Substitutions in a nanobody modelled against a thioesterase-like domain

The site poses a problem of mixed chemistry: a helix crowded with lysine, glutamate and arginine lies beside strands bearing aromatic and aliphatic side chains. A binder must accommodate both signs of charge while covering nonpolar surface. The target is a fluoroacetyl-CoA-specific thioesterase-like domain-containing protein from Synergistales, and the binder is a nanobody (VHH).

Target sequence: MLDISQLVSLGSERAIKKTVSVDDTVGNSSLYLEQFLSTSACINMVVRMATEMVDQALPQGFISVGYHTEITHEEPTMMGAEVSYKVVLKEIDGNRLTFDFEISDKNGIVSYGKHVRAVVNYTKLLEKAKERMST

Starting nanobody: QVQLQESGGGLVQAGGSLRLSCAASGSTSRIKDGDWDRQAPGKQRELVATILSSGRTNYADSVKGRFTISRDNAKNTVYLQMNSLKPEDTAVYYCNADFEGGSSLGDEYWGQGTQVTVSS

Structure prediction before any mutation:
């Protein structure tokens, strides 16, 4: 049995500090927003952090994929600001792992949300995707 | 509570055959996509065969022509017919499945495994 709770621990956390760079503004569609940390950059970092916390513990042939993501932005963040990303594994339910995340600067939380990953067999995932293309 | 139960493993001489079964219980939904993996001691886990809801199958190169995956929807069961068994087929075999009406990503289930041992 692949029991995910035997491979990763509830309450496991990771934190990364990053200065917002021009690459973190990608995904903004307005010239007025070109100096701001984008929603897509926030999600990209959270996805990378959660993936690294899980996938290295999985048996070969198994990966995690995104299942659900929600994010709330409370404060704007400009290029040049230092932010801290914190990701915590909060729940394991079958093949789903729920992470809470927070993004903060020196003045407090600027964004937060949840990211859910699903553990799947890669070859099976690929075959299912191919089948959907042919129907 | 959905459970997958493998059966049909055991000891067999090289050249022999076994049929593995993976029965689903605790669900009124049918198996949509199923597969068999295996893991030998000290080896990496390997995908052996898949069967999709369309009936489409896929096999690892190491078992093509010798193994056949199939299913019986009335019994909600997936099978692996293993013929011309070799000592290198010795492993624990695991069944995995997702179900109709559930998510193909977020609602996947895995069995406990059944030992297959092929003696020379």
């Amino acid at each position: 049995m692949l029991d995910i709770s035997q491979l990763v621990s509830l309450g496991s956390e990771r934190a990364i500090k990053k200065t917002v760079s021009v690459d973190d503004t990608v995904g903004n569609s307005s010239l007025y927003l070109e100096q701001f940390l984008s929603t897509s950059a926030c999600i990209n970092m959270v996805v990378r952090m959660a993936t690294e916390m899980v996938d290295q513990a999985l048996p070969q042939g198994f990966i995690s994929v995104g299942y659900h993501t929600e994010i709330t932005h409370e404060e704007p963040t400009m290029m040049g600001a230092e932010v801290s990303y914190k990701v915590v594994l909060k729940e394991i339910d079958g093949n789903r792992l729920t992470f809470d995340f927070e993004i903060s600067d020196k003045n407090g939380i600027v964004s937060y949300g949840k990211h859910v990953r699903a553990v799947v067999n890669y070859t099976k995932l690929l075959e299912k995707a191919k089948e959907r293309m042919s129907t | 509570q959905v459970q997958l139960q493998e059966s049909g493993g055991g000891l067999v001489q090289a050249g022999g055959s076994l049929r593995l079964s993976c029965a689903a219980s605790g669900s009124t939904s049918r198996i949509k996509d199923g597969d068999w993996d295996r893991q030998a001691p000290g080896k990496q886990r390997e995908l052996v065969a898949t069967i999709l809801s369309s009936g489409r199958t896929n096999y690892a190169d190491s078992v093509k022509g010798r193994f056949t995956i199939s299913r019986d929807n009335a019994k909600n069961t997936v099978y692996l017919q293993m013929n011309s068994l070799k000592p290198e087929d010795t492993a624990v075999y695991y069944c995995n499945a997702d179900f109709e009406g559930g998510s193909s990503l977020g609602d996947e289930y895995w069995g406990q495994g059944t030992q297959v041992t092929v003696s020379s």

All structures are predicted, and every effect comes from comparing computed interfaces, not from measurement. Residues are numbered sequentially along each chain, not by an antibody scheme. Each variant is built on the baseline, the best design up to that point.

1. Taken on its own, T50L is predicted to favor binding. Thr50 in CDR2 has no steady contact, whereas leucine lies against target Lys124 and Glu127. These charged residues have hydrocarbon stems, which a longer nonpolar side chain can plausibly cover. The variant becomes the baseline.

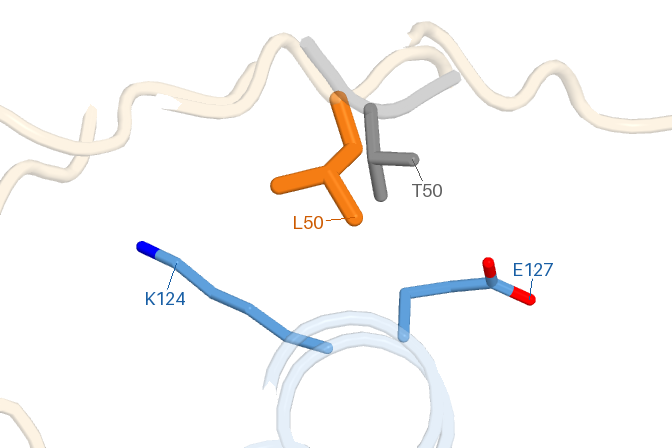
T50L with target Lys124 and Glu127; in the close-ups the old side chain is gray, the new one orange and target residues blue. In every panel, a dashed line is a polar contact in that particular model; the description keeps to bonds found in a majority of the models.

2. S53E/N96T/G106L is predicted to bind about as well as the baseline. In CDR3, Thr96 gains a hydrogen bond to target Lys124, and Leu106 trades a backbone hydrogen bond to target Arg96 for packing against it and Tyr67. Binder position 53 loses its hydrogen bond to target Glu131, and binder Asp107 its salt bridge to Arg96. Gains and losses may cancel, and the baseline stays.

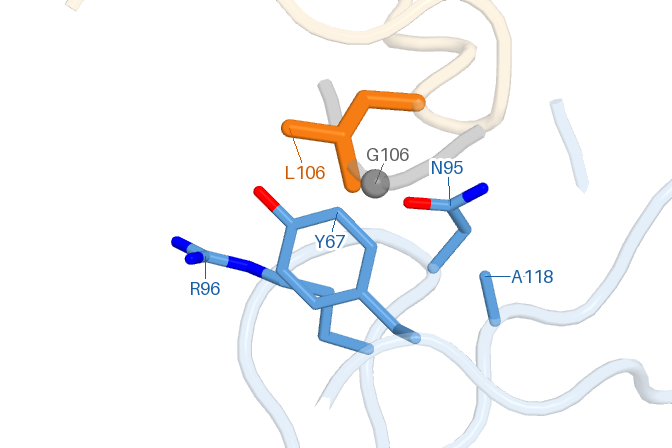
G106L with target Tyr67, Asn95, Arg96 and Ala118.

3. When N58T/D98S/D107N is introduced, predicted binding declines. Thr58 preserves the contact with target Glu127, but the two CDR3 aspartates give up their salt bridges to target Lys128 and Arg96. The lost charge pairing is a likely cause, although neither substitution is isolated. None is kept.

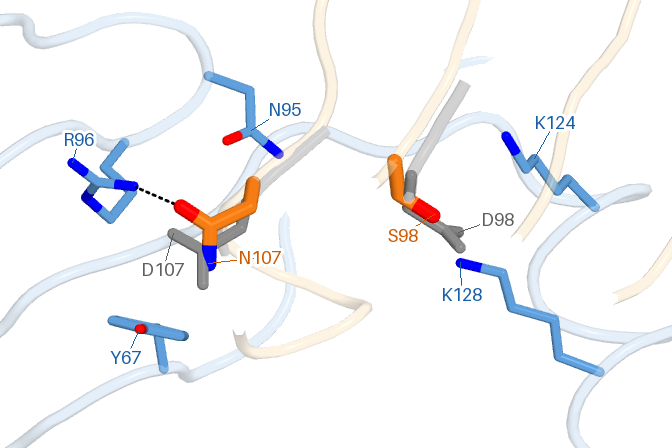
D107N and D98S with target Asn95, Arg96, Lys124 and Lys128.

4. S53Q/S54W/L105I makes the nanobody bind better in the model. Both CDR2 serines hydrogen-bonded to target Glu131; Gln53 and Trp54 make backbone hydrogen bonds to it, as does neighboring Gly55. The indole also spreads over target Glu131, Arg132 and Thr135. In CDR3, Ile105 retains the backbone bond to target Asn95 but loses contact with Val65. Wider coverage of the helix may explain the gain, and all three are carried forward.

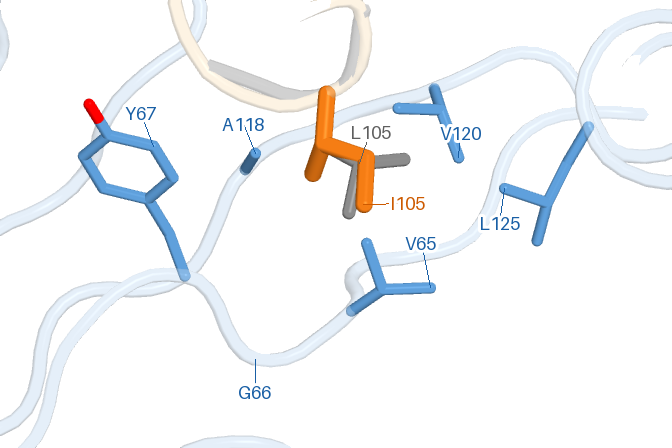
L105I with target Val65, Tyr67, Ala118 and Val120.

5. By itself, S103W is predicted to disfavor binding strongly. Ser103 in CDR3 rests against target Tyr67, which tryptophan only grazes. Binder residues 104 to 106 lose their backbone hydrogen bonds to target Lys128, Asn95 and Arg96, suggesting that the loop cannot hold its arrangement around the larger side chain. Serine is retained.

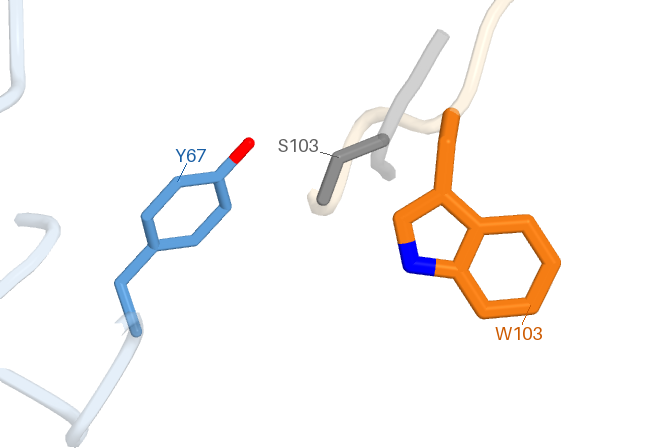
S103W with target Tyr67.

6. The prediction places L50W/R56Y/S103N far below the baseline. The substitutions alter Leu50 on target Lys124 and Glu127, Arg56 with its salt bridge to Glu127, and Ser103 on target Tyr67. No reliable bound arrangement emerges, so the loss cannot be traced to one position. The set is discarded.

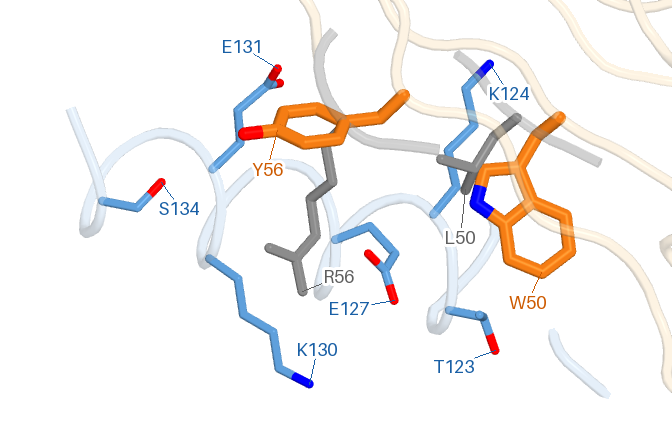
R56Y and L50W with target Lys124, Glu127, Lys130 and Glu131.

7. With D33L in CDR1, modelled binding declines. Asp33 touches target Lys128 and lies near the like-charged Glu131. Leucine removes that repulsion and contacts both Lys124 and Lys128, yet binder Gln53 and Gly55 lose their backbone bonds to Glu131. An acid beside the lysines may help position the adjacent CDR2, and aspartate stays.

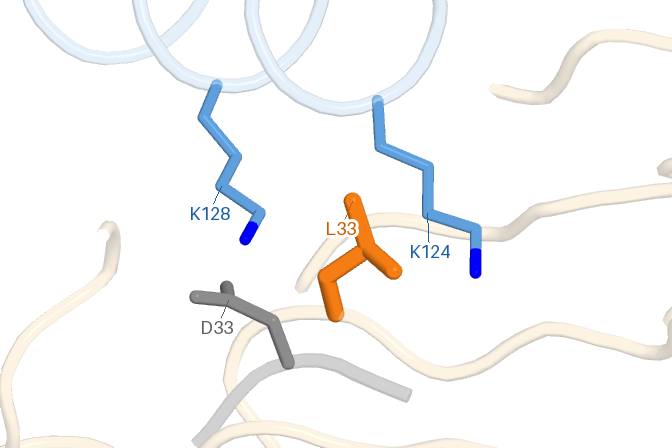
D33L with target Lys124 and Lys128.

8. S103G/G106R/E108N makes the nanobody a far poorer predicted binder, with no dependable complex to inspect. In the baseline these CDR3 positions contact target Tyr67, Arg96 and Lys124, respectively. Placing arginine near Arg96 while removing the acid paired with Lys124 could be electrostatically costly, but the contributions are unresolved. The baseline stands.

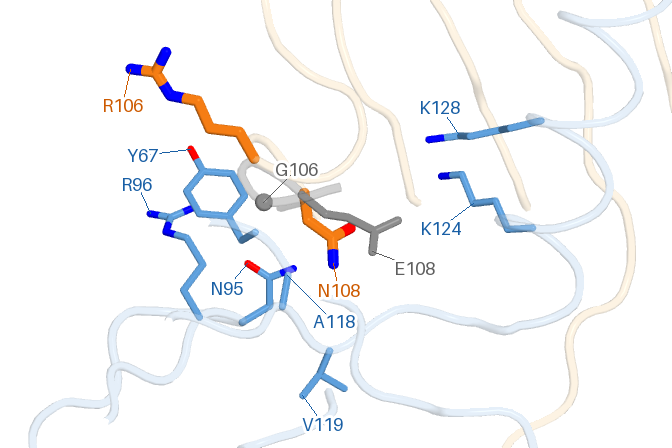
G106R and E108N with target Asn95, Arg96, Lys124 and Lys128.

9. Taken together, G55D/R56Y/G106R is predicted to disfavor binding strongly. The model cannot place this variant with confidence. Both replaced glycines make backbone hydrogen bonds, to target Glu131 and Arg96, and each now carries the same charge as its former partner. Repulsion may add to the loss of the Arg56 salt bridge. None is carried forward.

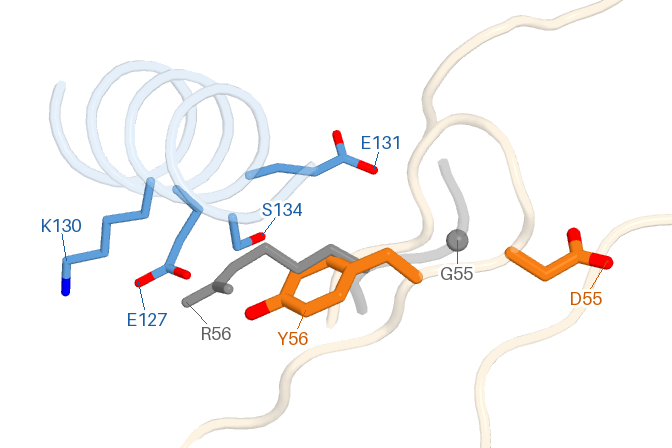
R56Y and G55D with target Glu127, Lys130, Glu131 and Ser134.

10. In the computed comparison, L52E falls far below the baseline. Leu52 in CDR2 nestles among target Glu127, Lys128 and Glu131, whereas the variant has no well-defined binding mode. A carboxylate between two glutamates, in place of nonpolar packing, is presumably unfavorable. Leucine is kept.

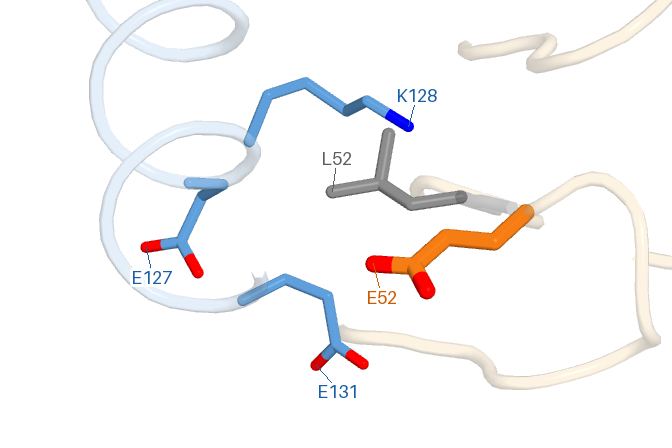
L52E with target Glu127, Lys128 and Glu131.

11. When R56I/D98T/G106S is introduced, predicted binding drops sharply. It removes the binder's charged partners for target Glu127 and Lys128 and adds a side chain where Gly106 bonds to target Arg96. The resulting complex is too uncertain to apportion the effect, and the baseline is unchanged.

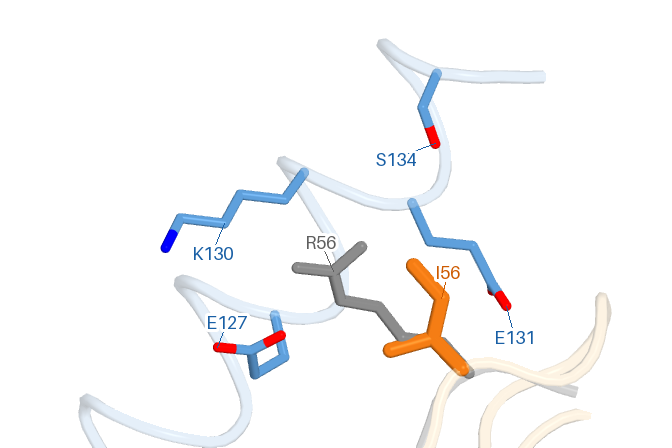
R56I with target Glu127, Lys130, Glu131 and Ser134.

12. L52N makes the nanobody bind much worse in the model. Asparagine hydrogen-bonds to target Glu131 but gives up leucine's packing along the helix, and binder Gln53 and Trp54 lose their backbone bonds to Glu131. Since a neutral amide is also costly, the position appears to need nonpolar packing, beyond the mere absence of negative charge. Leucine stays.

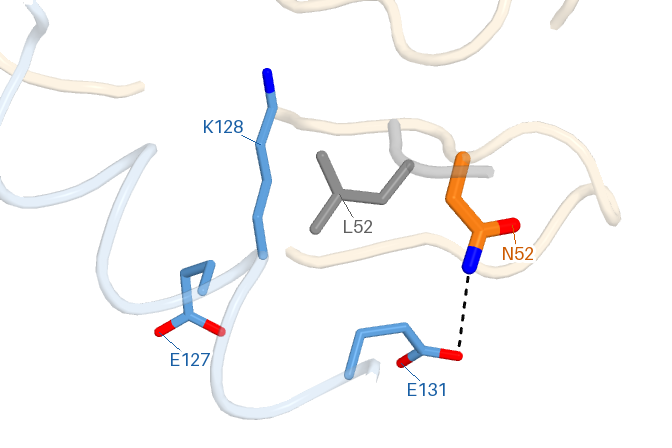
L52N with target Glu127, Lys128 and Glu131.

13. On its own, R56Y is predicted to disfavor binding strongly. Arg56 spans target Glu127, Lys130 and Glu131, forming a salt bridge with Glu127. Tyrosine keeps only the Glu131 contacts, and binder Asn58 also leaves Glu127. Arginine's reach and charge seem to outweigh its proximity to Lys130, and it is retained. This substitution could alone account for variants 6 and 9, leaving their other changes unjudged.

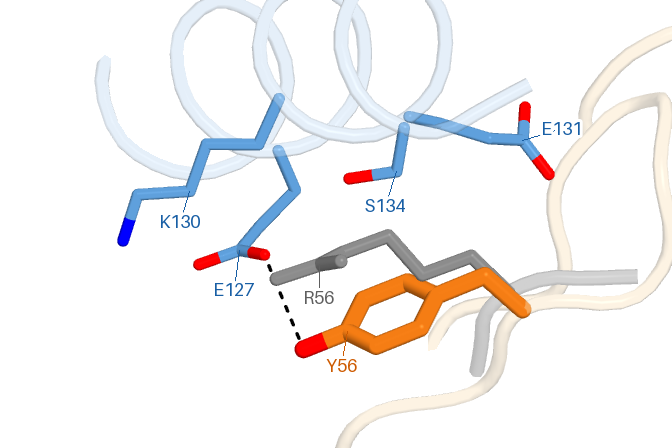
R56Y with target Glu127, Lys130, Glu131 and Ser134.

14. The prediction places D35W above the baseline. This CDR1 position loses its salt bridge to target Lys124 but still lies against that residue, now with a broad ring suited to a lysine stem. Binder Asp33 gains salt bridges to Lys124 and Lys128, while binder Asp98 shifts from Lys128 to Lys124. The lysines thus remain paired, which may make Asp35 dispensable. The variant becomes the baseline.

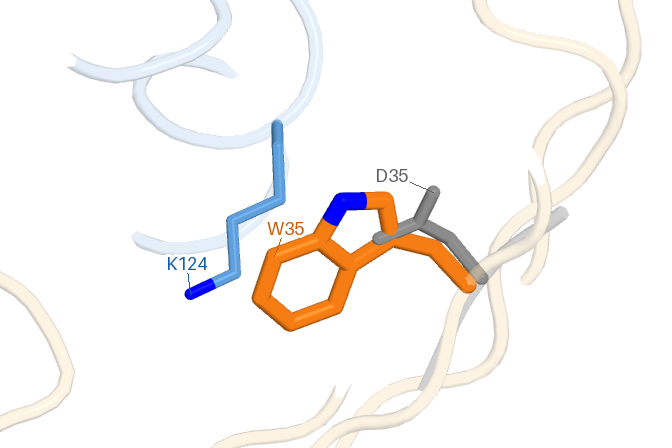
D35W with target Lys124.

15. When S103V is introduced, modelled binding declines steeply. Valine touches target Tyr67 just as serine does, so the direct contact does not explain the result. Binder Ser104 loses its backbone bond to target Lys124, and binder Glu108 its packing on target Asn95, again suggesting that CDR3 geometry depends on this serine. It is kept.

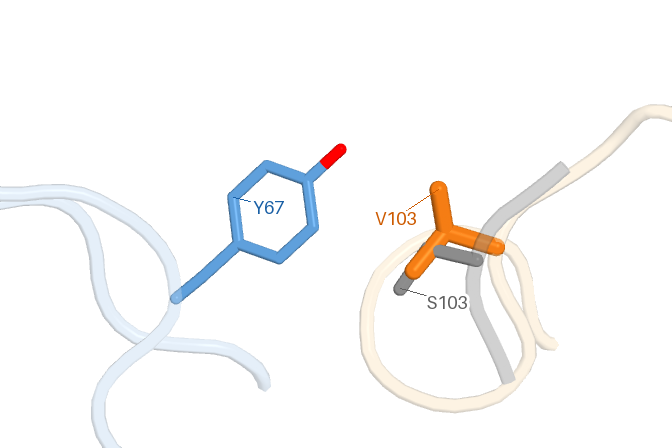
S103V with target Tyr67.

16. L52H makes the nanobody a much weaker predicted binder. Histidine only brushes target Glu131, where leucine fitted against Glu127, Lys128 and Glu131. The nanobody shifts on the target, and binder Asp33 loses its packing on Lys128. A flat polar ring seems unable to replace the aliphatic side chain, and the baseline stays.

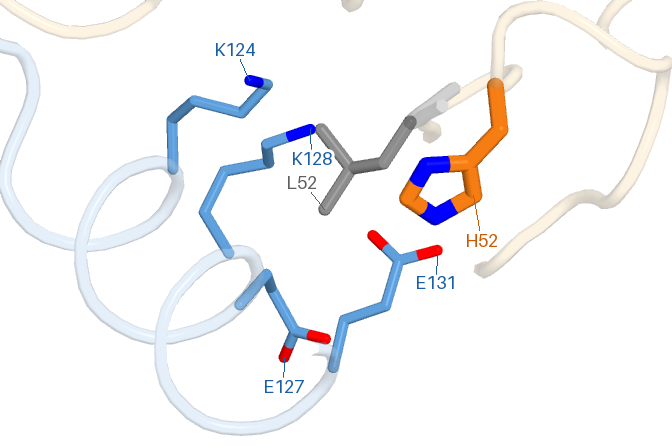
L52H with target Lys124, Glu127, Lys128 and Glu131.

17. As a set, Q53A/R56Y/S104D is predicted to disfavor binding strongly, and no credible complex results. In the baseline, Gln53 hydrogen-bonds to target Lys128 and Ser104 makes a backbone bond to target Lys124. Because R56Y is already damaging alone, little can be inferred about the other two. None is adopted.

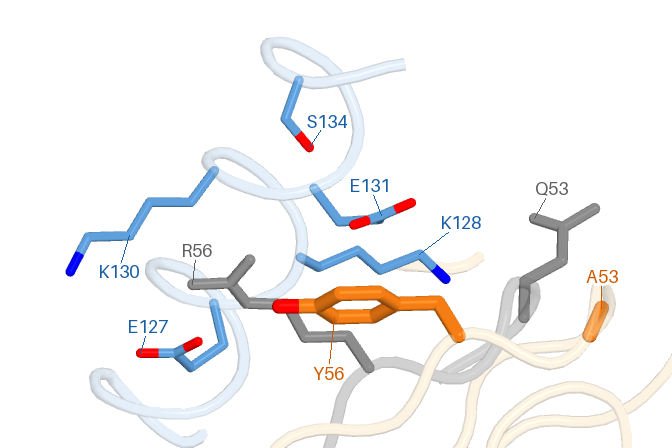
R56Y and Q53A with target Glu127, Lys128, Lys130 and Glu131.

18. W54S is predicted to bind less well than the baseline. Serine preserves the backbone bond to target Glu131 and adds another hydrogen bond, but no longer reaches Arg132 or Thr135. This reversion supports a contribution from the indole's broad packing to the gain in variant 4. Tryptophan is retained.

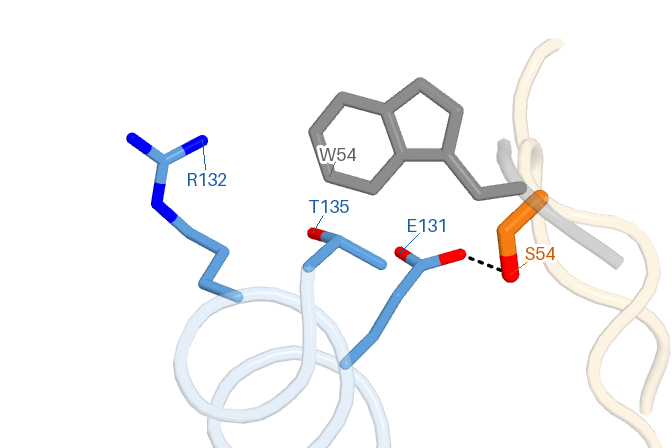
W54S with target Glu131, Arg132 and Thr135.

The best design overall is variant 14, which carries D35W/T50L/S53Q/S54W/L105I. Its interface is modelled with confidence, and it is predicted to bind far better than the starting nanobody.

Final nanobody: QVQLQESGGGLVQAGGSLRLSCAASGSTSRIKDGWWDRQAPGKQRELVALILQWGRTNYADSVKGRFTISRDNAKNTVYLQMNSLKPEDTAVYYCNADFEGGSSIGDEYWGQGTQVTVSS

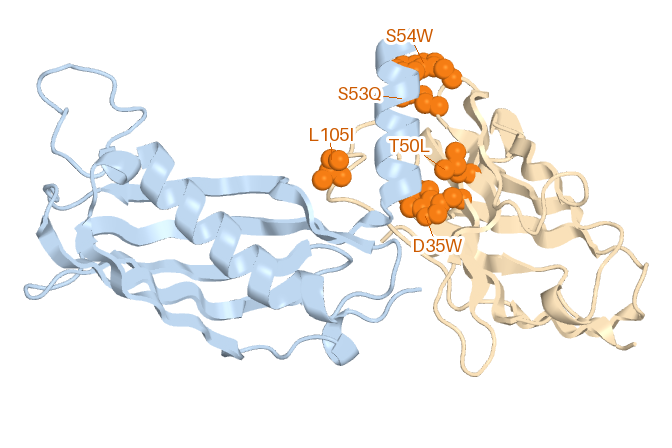
The whole final complex, with the target pale blue, the binder pale orange and side chains that differ from the start as orange spheres.

The predictions favor a binder that covers the target's charged helix, from Lys124 to Thr135, with nonpolar side chains while keeping partners for its charges. On the binder, this means tryptophan at 35 and 54 and leucine at 50 and 52, with Arg56 paired to target Glu127 and Asp33 to target Lys124 and Lys128. Binder Asp98 and Asp107 add salt bridges to target Lys124 and Arg96, though neither is tested singly. CDR2 makes backbone hydrogen bonds to target Glu131, and CDR3 to target Asn95 and Arg96, the latter loop apparently relying on a small, polar Ser103.

The predictions disfavor polar or charged replacements for binder Leu52, larger hydrophobic residues at 103, and loss of Arg56, Asp33 or the ring at 54. An added hydrogen bond does not appear to repay lost packing on this helix.